# Shaping a minibinder for a YlbF family regulator

The target is a YlbF family regulator from Eubacteriales.

Target sequence: MSVYQMAVELGKKLSTTPEYARVQETQQAVRENQEARALVKDFQDLQKAYNRMQMMGHQLTKENLEKLAQLEKRASAHPLVKDYLDAQNAFYEVVNMVNLKIQEGLTGRSFSEEAEPEEHGGCSCSANDSGTCGSCSGC

Starting binder sequence: GPEDKRRVEEFTKAVSSFALFLFDAGENPKPKPEILEKKNQAMVVLREIREFARKVKDPDDKKELKILARQLERAIVNMFMLIIQ

Modelled complex:
């Protein structure tokens, strides 16, 4: 089997994951709900308006990006939209894990838990939860 | 300082460029390799934003950079979803 054939088989397996099925289910639920569709449409309409501005030579400002974030936050407050966004993120993370496993095969090194320091400004207890997580209350 | 503000503006422009790419790709279908290349570029910028946010001391700048990072993360997922459809 060629490496390209193996990649096709991997794609077929990805399409059968519960995470992929959940994306399709949640997408359909949004399409069937008038409020959810309207919230997504409002966000998309603002995005279209801002894209036209930049195509005309105008740069998007911080205020423009904050407005987009505000509409996205408003849309994600709807439970069906939130479910859809969560499903997308869950499937994206499955693919990220697959990419890490490909890198493991390429280099012979596992990346599932990096031992090297990360420039992760957050609490290191989240990255290394070996019995100390309860003491990171201020993090 | 003024140099940090300039860096934040540069990141804002980069994030808006990726947002515009998404819209254009939604209206005018792009070859999947082109979307993948743009997603990879966005992932590099996301790493840079996170690294700078950790170093910057002004809390308003740090908050702004975290907002930009979240927006770029969403854009990256959306680019990925275009690749697999």
């Amino acid at each position: 089997m060629s490496v390209y054939q193996m990649a096709v088989e991997l794609g077929k397996k990805l399409s059968t994951t519960p995470e992929y099925a959940r994306v399709q289910e949640t997408q359909q639920a949004v399409r069937e709900n008038q409020e959810a569709r309207a919230l997504v449409k409002d966000f998309q309409d603002l995005q279209k308006a801002y894209n036209r501005m930049q195509m005309m030579g105008h740069q998007l400002t911080k205020e423009n990006l904050e407005k987009l974030a505000q509409l996205e936050k408003r849309a994600s407050a709807h439970p069906l939209v939130k479910d859809y966004l969560d499903a997308q993120n869950a499937f994206y993370e499955v693919v990220n894990m697959v990419n890490l496993k490909i890198q493991e095969g390429l280099t012979g090194r596992s990346f599932s838990e990096e031992a090297e320091p990360e420039e992760h400004g957050g609490c290191s207890c989240s990255a290394n939860d070996s019995g100390t997580c309860g003491s990171c209350s201020g993090c | 300082g003024p140099e940090d503000k300039r860096r934040v503006e540069e990141f804002t422009k980069a994030v808006s460029s990726f947002a515009l790419f998404l819209f254009d790709a939604g209206e005018n279908p792009k070859p999947k390799p082109e979307i993948l290349e743009k997603k990879n570029q966005a992932m590099v910028v996301l790493r840079e934003i996170r690294e700078f946010a950790r170093k910057v001391k002004d809390p308003d700048d740090k908050k702004e950079l975290k907002i930009l990072a979240r927006q770029l993360e969403r854009a990256i997922v959306n680019m990925f979803m275009l690749i697999i459809q």

All structures and binding effects here are computed from modelled interfaces rather than measured.

## Around the target's Leu60, Leu65 and Leu68

The starting binder has no reliably modelled pose, so Ala19 in its helix 1 has no contacts to assign. What happens on mutating alanine 19 to isoleucine?

Prediction: The mutation is expected to enhance affinity greatly. Ile19 rests against the target's Leu68, and the larger nonpolar side chain probably provides an anchor. This variant becomes the incumbent, the best design so far, on which each step builds until another outranks it.

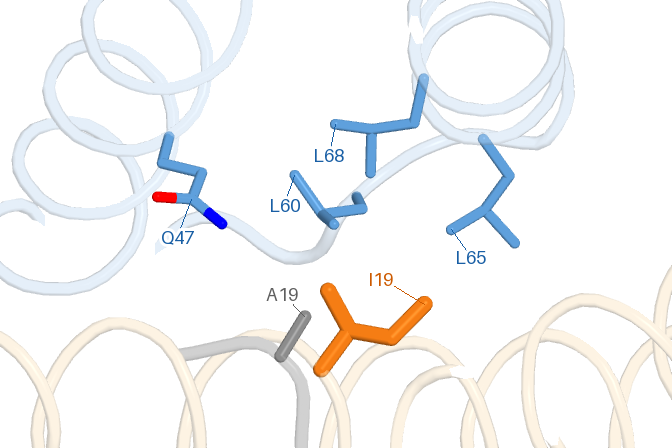
Alanine 19 to isoleucine, with the old side chain gray, the new one orange and target Gln47, Leu60, Leu65 and Leu68 blue. The close-ups each come from a single predicted structure, whose polar contacts are dashed; the text counts only contacts that most of the models share.

Thr12, also in helix 1, grazes the target's Leu65. How does threonine 12 to glutamine fare?

Prediction: This variant is expected to be a weaker binder, so Thr12 stays. Gln12 hydrogen-bonds to the backbone of target Leu60 and meets Lys62 and Leu65, while the binder shifts and its Ile19 reaches Leu60. These added contacts do not explain the loss.

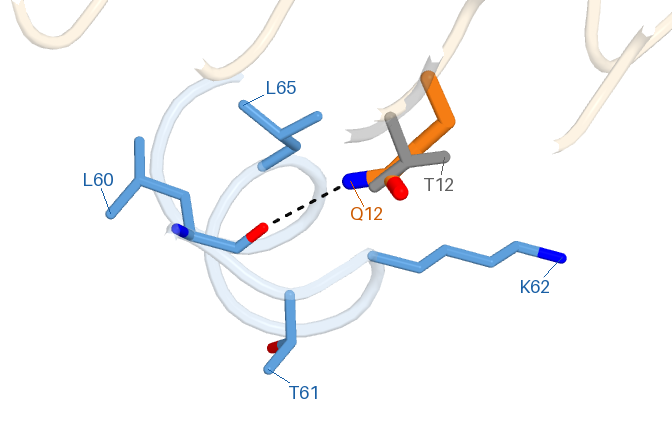
Threonine 12 to glutamine, with target Leu60, Lys62 and Leu65.

In helix 3, Gln71 hydrogen-bonds to the backbone of the target's Leu65. What follows from glutamine 71 to leucine?

Prediction: The change is predicted to be advantageous and joins the incumbent. Leu71 nestles against target Leu65, Leu68 and Ala69, a nonpolar patch that likely suits leucine better than an amide. Elsewhere, binder Ile19 reaches target Leu60, and binder Phe23 gains a backbone hydrogen bond to target Gln47.

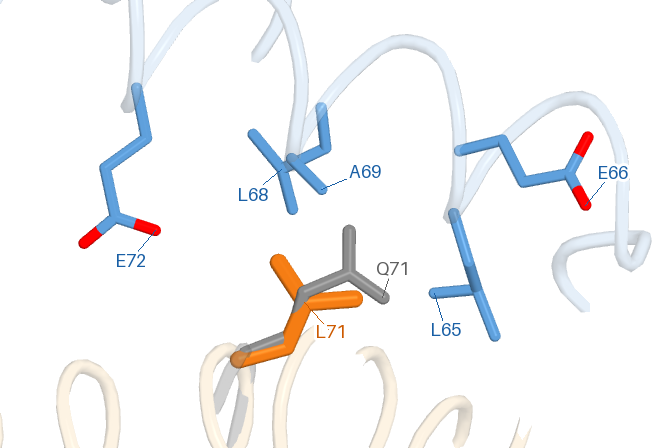
Glutamine 71 to leucine, with target Leu65, Leu68 and Ala69.

Ser17 in helix 1 only brushes the target's Gln59. What does serine 17 to alanine do?

Prediction: It is predicted to be harmless but brings no gain, so it is not kept. Ala17 has no lasting target contact. The pose moves and binder Ser16 loses its hydrogen bond to Gln59, suggesting that this bond is dispensable.

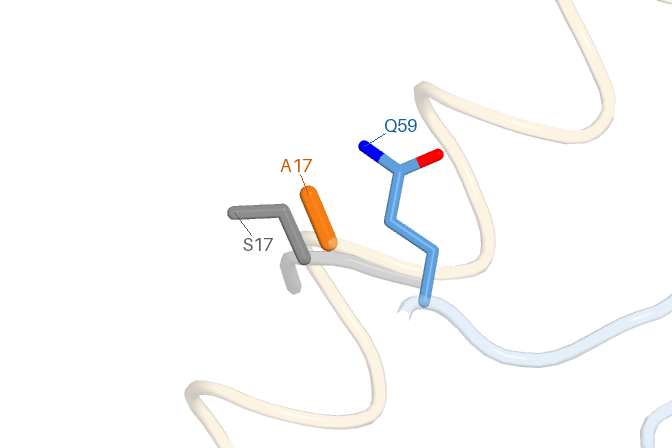
Serine 17 to alanine, beside target Gln59.

Leu20 in helix 1 lies against the target's Tyr50, Gln54 and Leu60. What comes of leucine 20 to phenylalanine?

Prediction: The mutation is expected to reduce affinity and is dropped. Phe20 meets target Asn51, Gln54 and Met55 instead. The shifted binder gains some contacts elsewhere, but its Ser16 and Ile19 lose contacts with target Leu60, and its Phe23 leaves target Phe43. The ring may be too bulky for leucine's place.

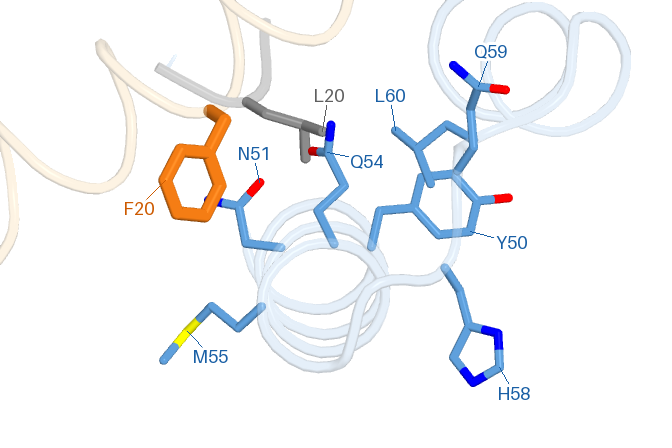
Leucine 20 to phenylalanine, with target Tyr50, Asn51, Gln54, Met55 and Leu60.

## Binder helix 2 and the start of helix 3

Arg47 in helix 2 makes no consistent contact with the target. Does arginine 47 to glutamine matter?

Prediction: Expected affinity is about the same, and the incumbent stands. The pose adjusts, but Gln47 merely skims target Glu119, probably too lightly to count.

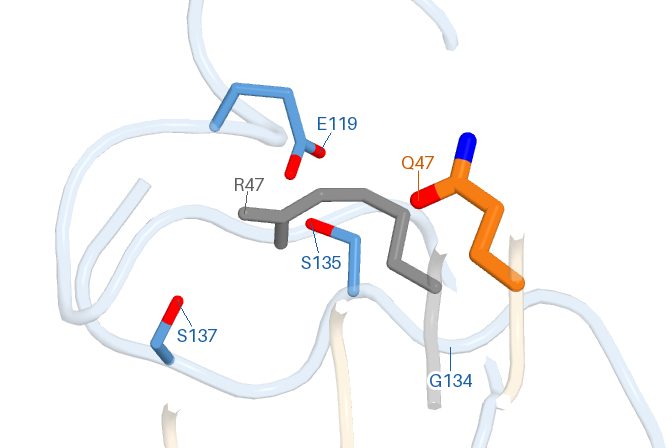
Arginine 47 to glutamine, with target Glu119, Ser135 and Ser137.

Further along helix 2, Arg54 also lacks a steady partner on the target. What about arginine 54 to alanine?

Prediction: The swap is predicted to be tolerated, though it is not adopted. Ala54 finds no partner either, and binder Phe23 loses touch with target Phe43 at no apparent cost.

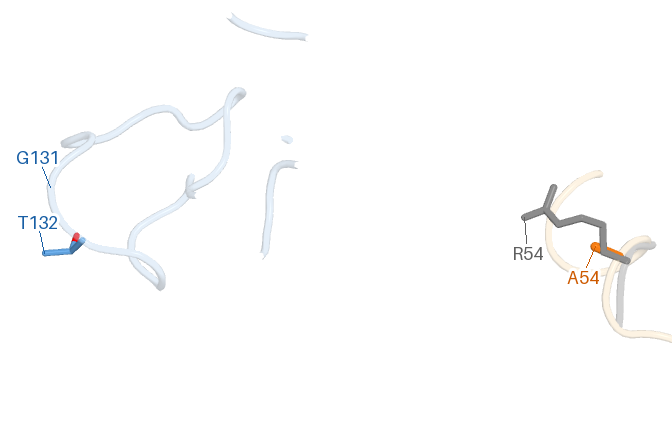
Arginine 54 to alanine, with target Gly131 and Thr132.

Glu64 in helix 3 leans on the target's Lys62 and forms a salt bridge with it. How does glutamate 64 to tryptophan turn out?

Prediction: The variant is expected to be a stronger binder and becomes the incumbent. Trp64 spreads across target Lys62, Leu65 and Glu66. Its broad ring plausibly covers enough of their hydrocarbon portions to outweigh losing the salt bridge and, as the pose shifts, the bond from binder Phe23 to target Gln47.

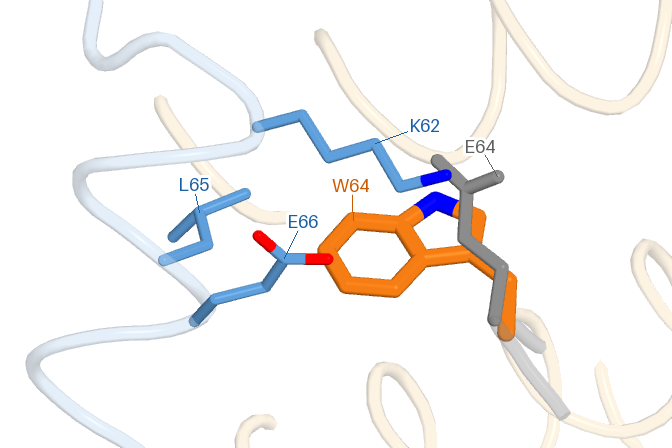
Glutamate 64 to tryptophan, with target Lys62, Leu65 and Glu66.

Met43 in helix 2 just reaches the target's Tyr92. What is the effect of methionine 43 to leucine?

Prediction: The effect is predicted to be neutral, so Met43 remains. Leu43 touches Tyr92 just as faintly. The binder resettles and its Lys39 loses a hydrogen bond to Tyr92, which seems to matter little.

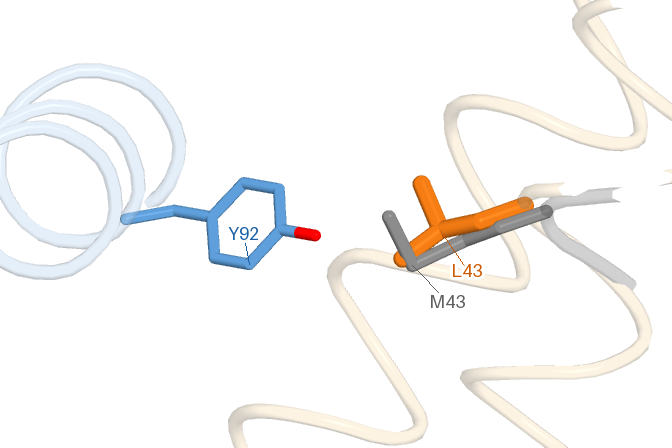
Methionine 43 to leucine, beside target Tyr92.

The incumbent's Trp64 covers the target's Lys62, Leu65 and Glu66. Where does tryptophan 64 to valine lead?

Prediction: This step is predicted to be damaging, and Trp64 is retained. In the altered pose, Val64 contacts only Lys62, probably because it is too short to span the patch.

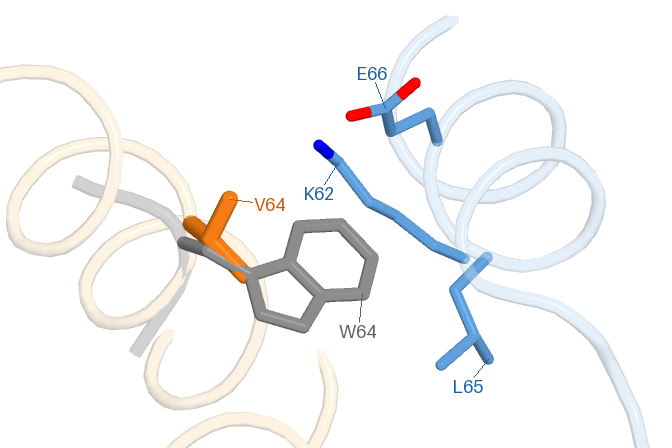
Tryptophan 64 to valine, with target Lys62, Leu65 and Glu66.

## Polar side chains on the target's surface

Glu27 in binder helix 1 hydrogen-bonds to the target's Asn51. What does glutamate 27 to methionine bring?

Prediction: Little change in affinity is expected, and Glu27 stays. Met27 lies along target Gln47, Lys48 and Asn51, while the binder shifts and its Phe23 and Asp24 lose their backbone hydrogen bonds to Asn51. The new packing may roughly offset the lost bonds.

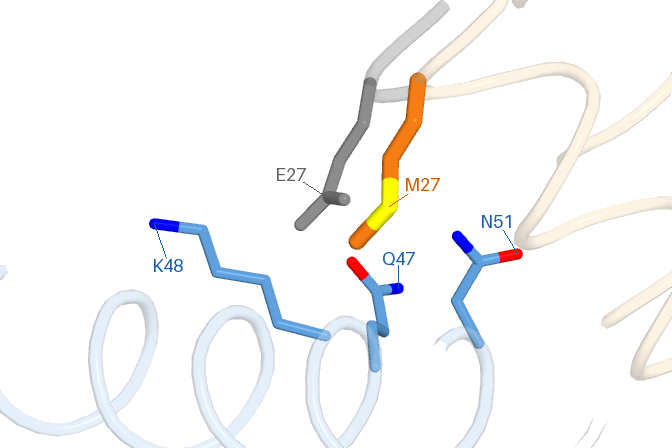
Glutamate 27 to methionine, with target Gln47, Lys48 and Asn51.

Back in helix 3, Trp64 still spans the target's Lys62, Leu65 and Glu66. How does tryptophan 64 to tyrosine compare?

Prediction: Tyrosine is predicted to be tolerated, without displacing the incumbent. It keeps Lys62 and Glu66, so an aromatic face across those two may suffice. The shifted pose may also compensate, bringing binder Val15 onto target Leu65 and binder Arg54 into a salt bridge with target Glu118.

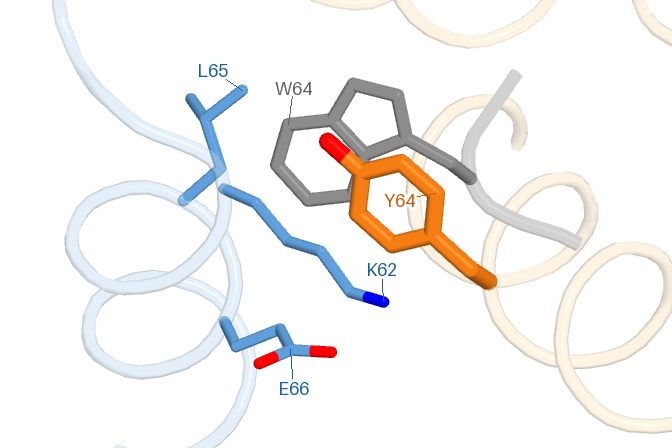
Tryptophan 64 to tyrosine, with target Lys62, Leu65 and Glu66.

Binder Ser17 makes only glancing contact with the target's Gln59. What results from serine 17 to asparagine?

Prediction: The variant is expected to bind about equally well and is set aside. As the pose moves, Asn17 hydrogen-bonds to Gln59, perhaps doing no more than replacing bonds to water.

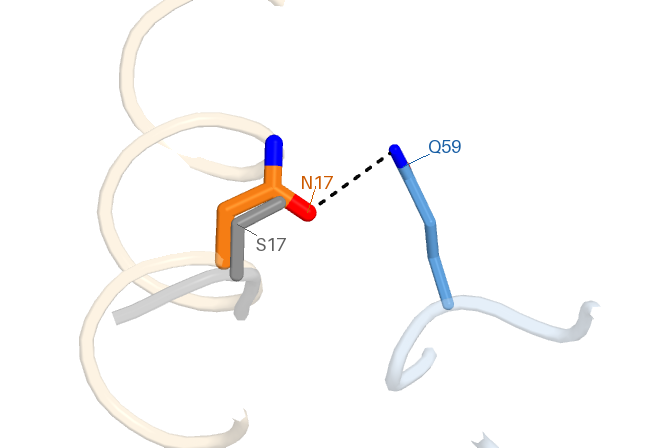
Serine 17 to asparagine, beside target Gln59.

Arg74 in helix 3 rests on the target's Leu85 and hydrogen-bonds to its Gln88 and Asn89. What happens with arginine 74 to glutamate?

Prediction: Reversing the charge is predicted to be harmful, so Arg74 is kept. Glu74 gives up those contacts and sits against the target's Glu72, where like charges probably repel. The shifted pose restores the bond from binder Phe23 to target Gln47, apparently too little to compensate.

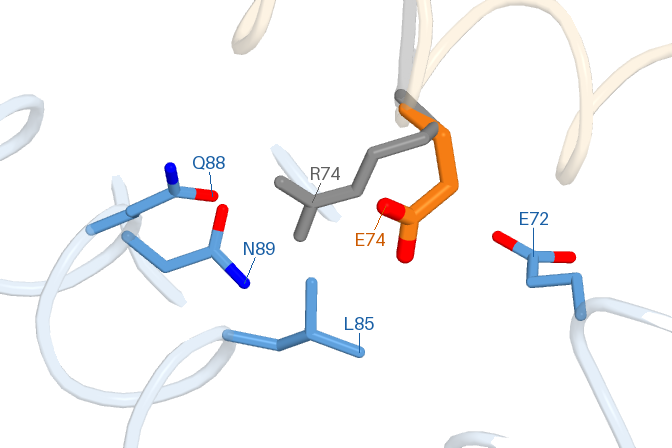
Arginine 74 to glutamate, with target Glu72, Leu85, Gln88 and Asn89.

## Along binder helices 1 and 3

Ala14 in helix 1 has no persistent contact with the target. Does alanine 14 to lysine make a difference?

Prediction: The mutation is predicted to be harmless, and the incumbent is unchanged. Although the pose moves, Lys14 does not engage the target either, which likely explains the result.

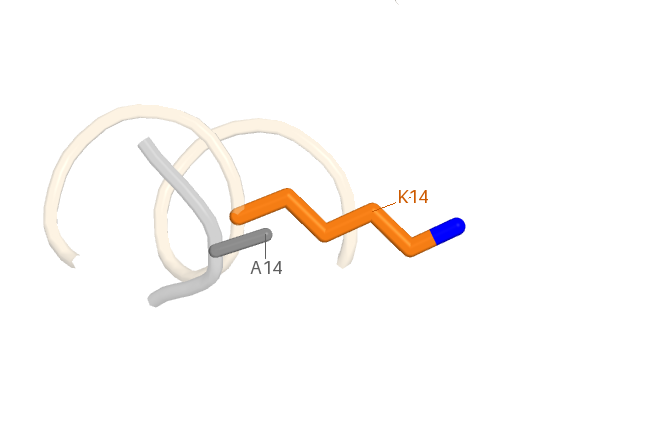
Alanine 14 to lysine, with no target residue near enough to draw.

Gly26 in helix 1 scarcely meets the target's Gln47. How does the design respond to glycine 26 to phenylalanine?

Prediction: Affinity is expected to hold level, and Gly26 remains. The binder repositions, with Phe26 against target Phe43 and Gln47. The contacts do not reveal why this extra packing earns nothing.

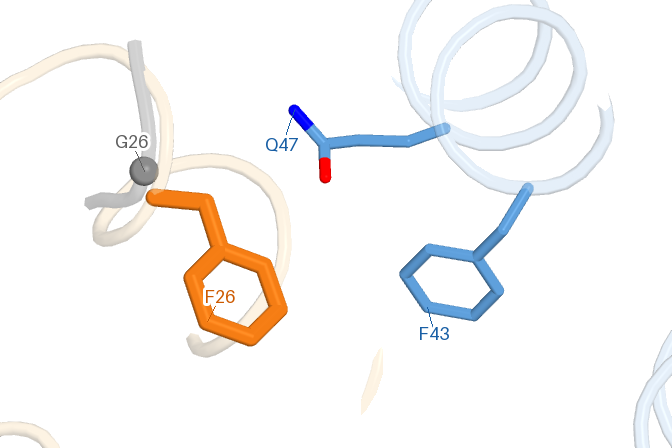
Glycine 26 to phenylalanine, with target Phe43 and Gln47.

Ile67 in helix 3 lightly touches the target's Ala69. What about isoleucine 67 to methionine?

Prediction: This too is predicted to be neutral and is not carried forward. Met67 reaches target Leu65, Glu66 and Ala69 in a shifted pose, but the cost of ordering a flexible side chain may cancel the benefit.

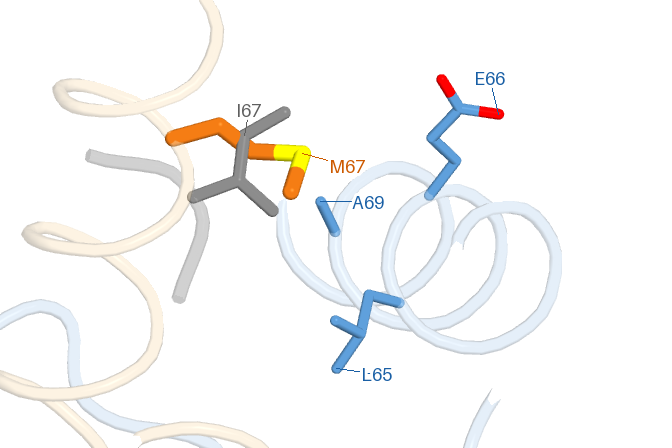
Isoleucine 67 to methionine, with target Leu65, Glu66 and Ala69.

Leu20 in helix 1 still sits among the target's Tyr50, Gln54 and Leu60. What does leucine 20 to tryptophan do?

Prediction: A weaker binder is expected, so Leu20 stays. Trp20 retains only Gln54, the pose shifts, and binder Phe23 and Asp24 lose their backbone hydrogen bonds to target Asn51. As with phenylalanine, a large ring seems to fit this site poorly.

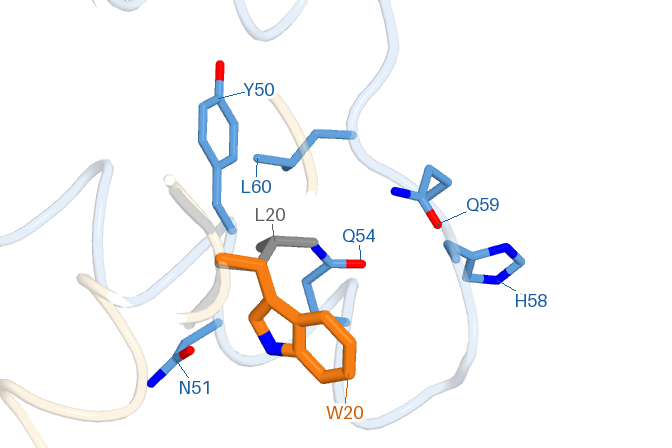
Leucine 20 to tryptophan, with target Tyr50, Asn51, Gln54 and Leu60.

## The whole interface

The best design overall combines alanine 19 to isoleucine, glutamine 71 to leucine and glutamate 64 to tryptophan. It is expected to be a far stronger binder than the start, and its interface is modelled with confidence.

Final binder sequence: GPEDKRRVEEFTKAVSSFILFLFDAGENPKPKPEILEKKNQAMVVLREIREFARKVKDPDDKKWLKILARLLERAIVNMFMLIIQ

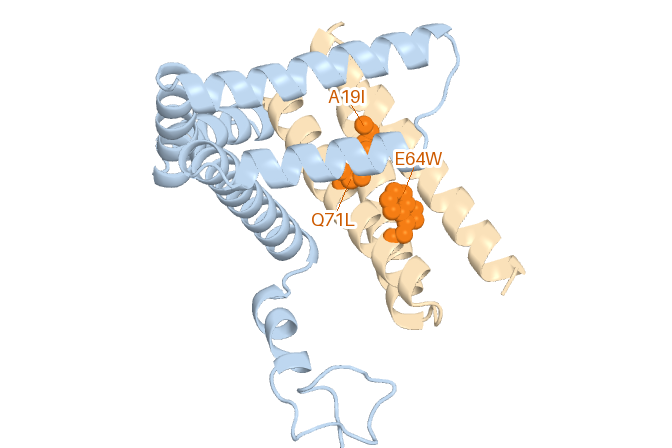
The final complex, with the target pale blue, the binder pale orange and side chains that differ from the start as orange spheres.

The predictions favor a binder that covers the target's Leu60, Leu65 and Leu68 with nonpolar side chains from helices 1 and 3. That means isoleucine at binder position 19 and leucine at 20 and 71, along with tryptophan or tyrosine at 64 to lie across target Lys62 and Glu66. At binder position 74, they favor arginine, which bonds to target Gln88 and Asn89.

In the final model, binder Ser16 bonds to the backbone of target Leu60, and binder Phe23 lies against target Gln47, Tyr50 and Leu68. The binder's nonpolar Ile76, Val77, Phe80, Met81 and Ile84 cover the target's Gln88, Phe91, Tyr92 and Val95. No step varies these binder positions, so their preferences are untested.

The predictions argue against bulky rings at binder position 20, valine at 64, glutamine at 12 and a negative charge at 74. They are indifferent to the mutations tried at 14, 17, 26, 27, 43, 47, 54 and 67, even though several add contacts. What they appear to reward is a side chain whose size and chemistry match the patch it faces.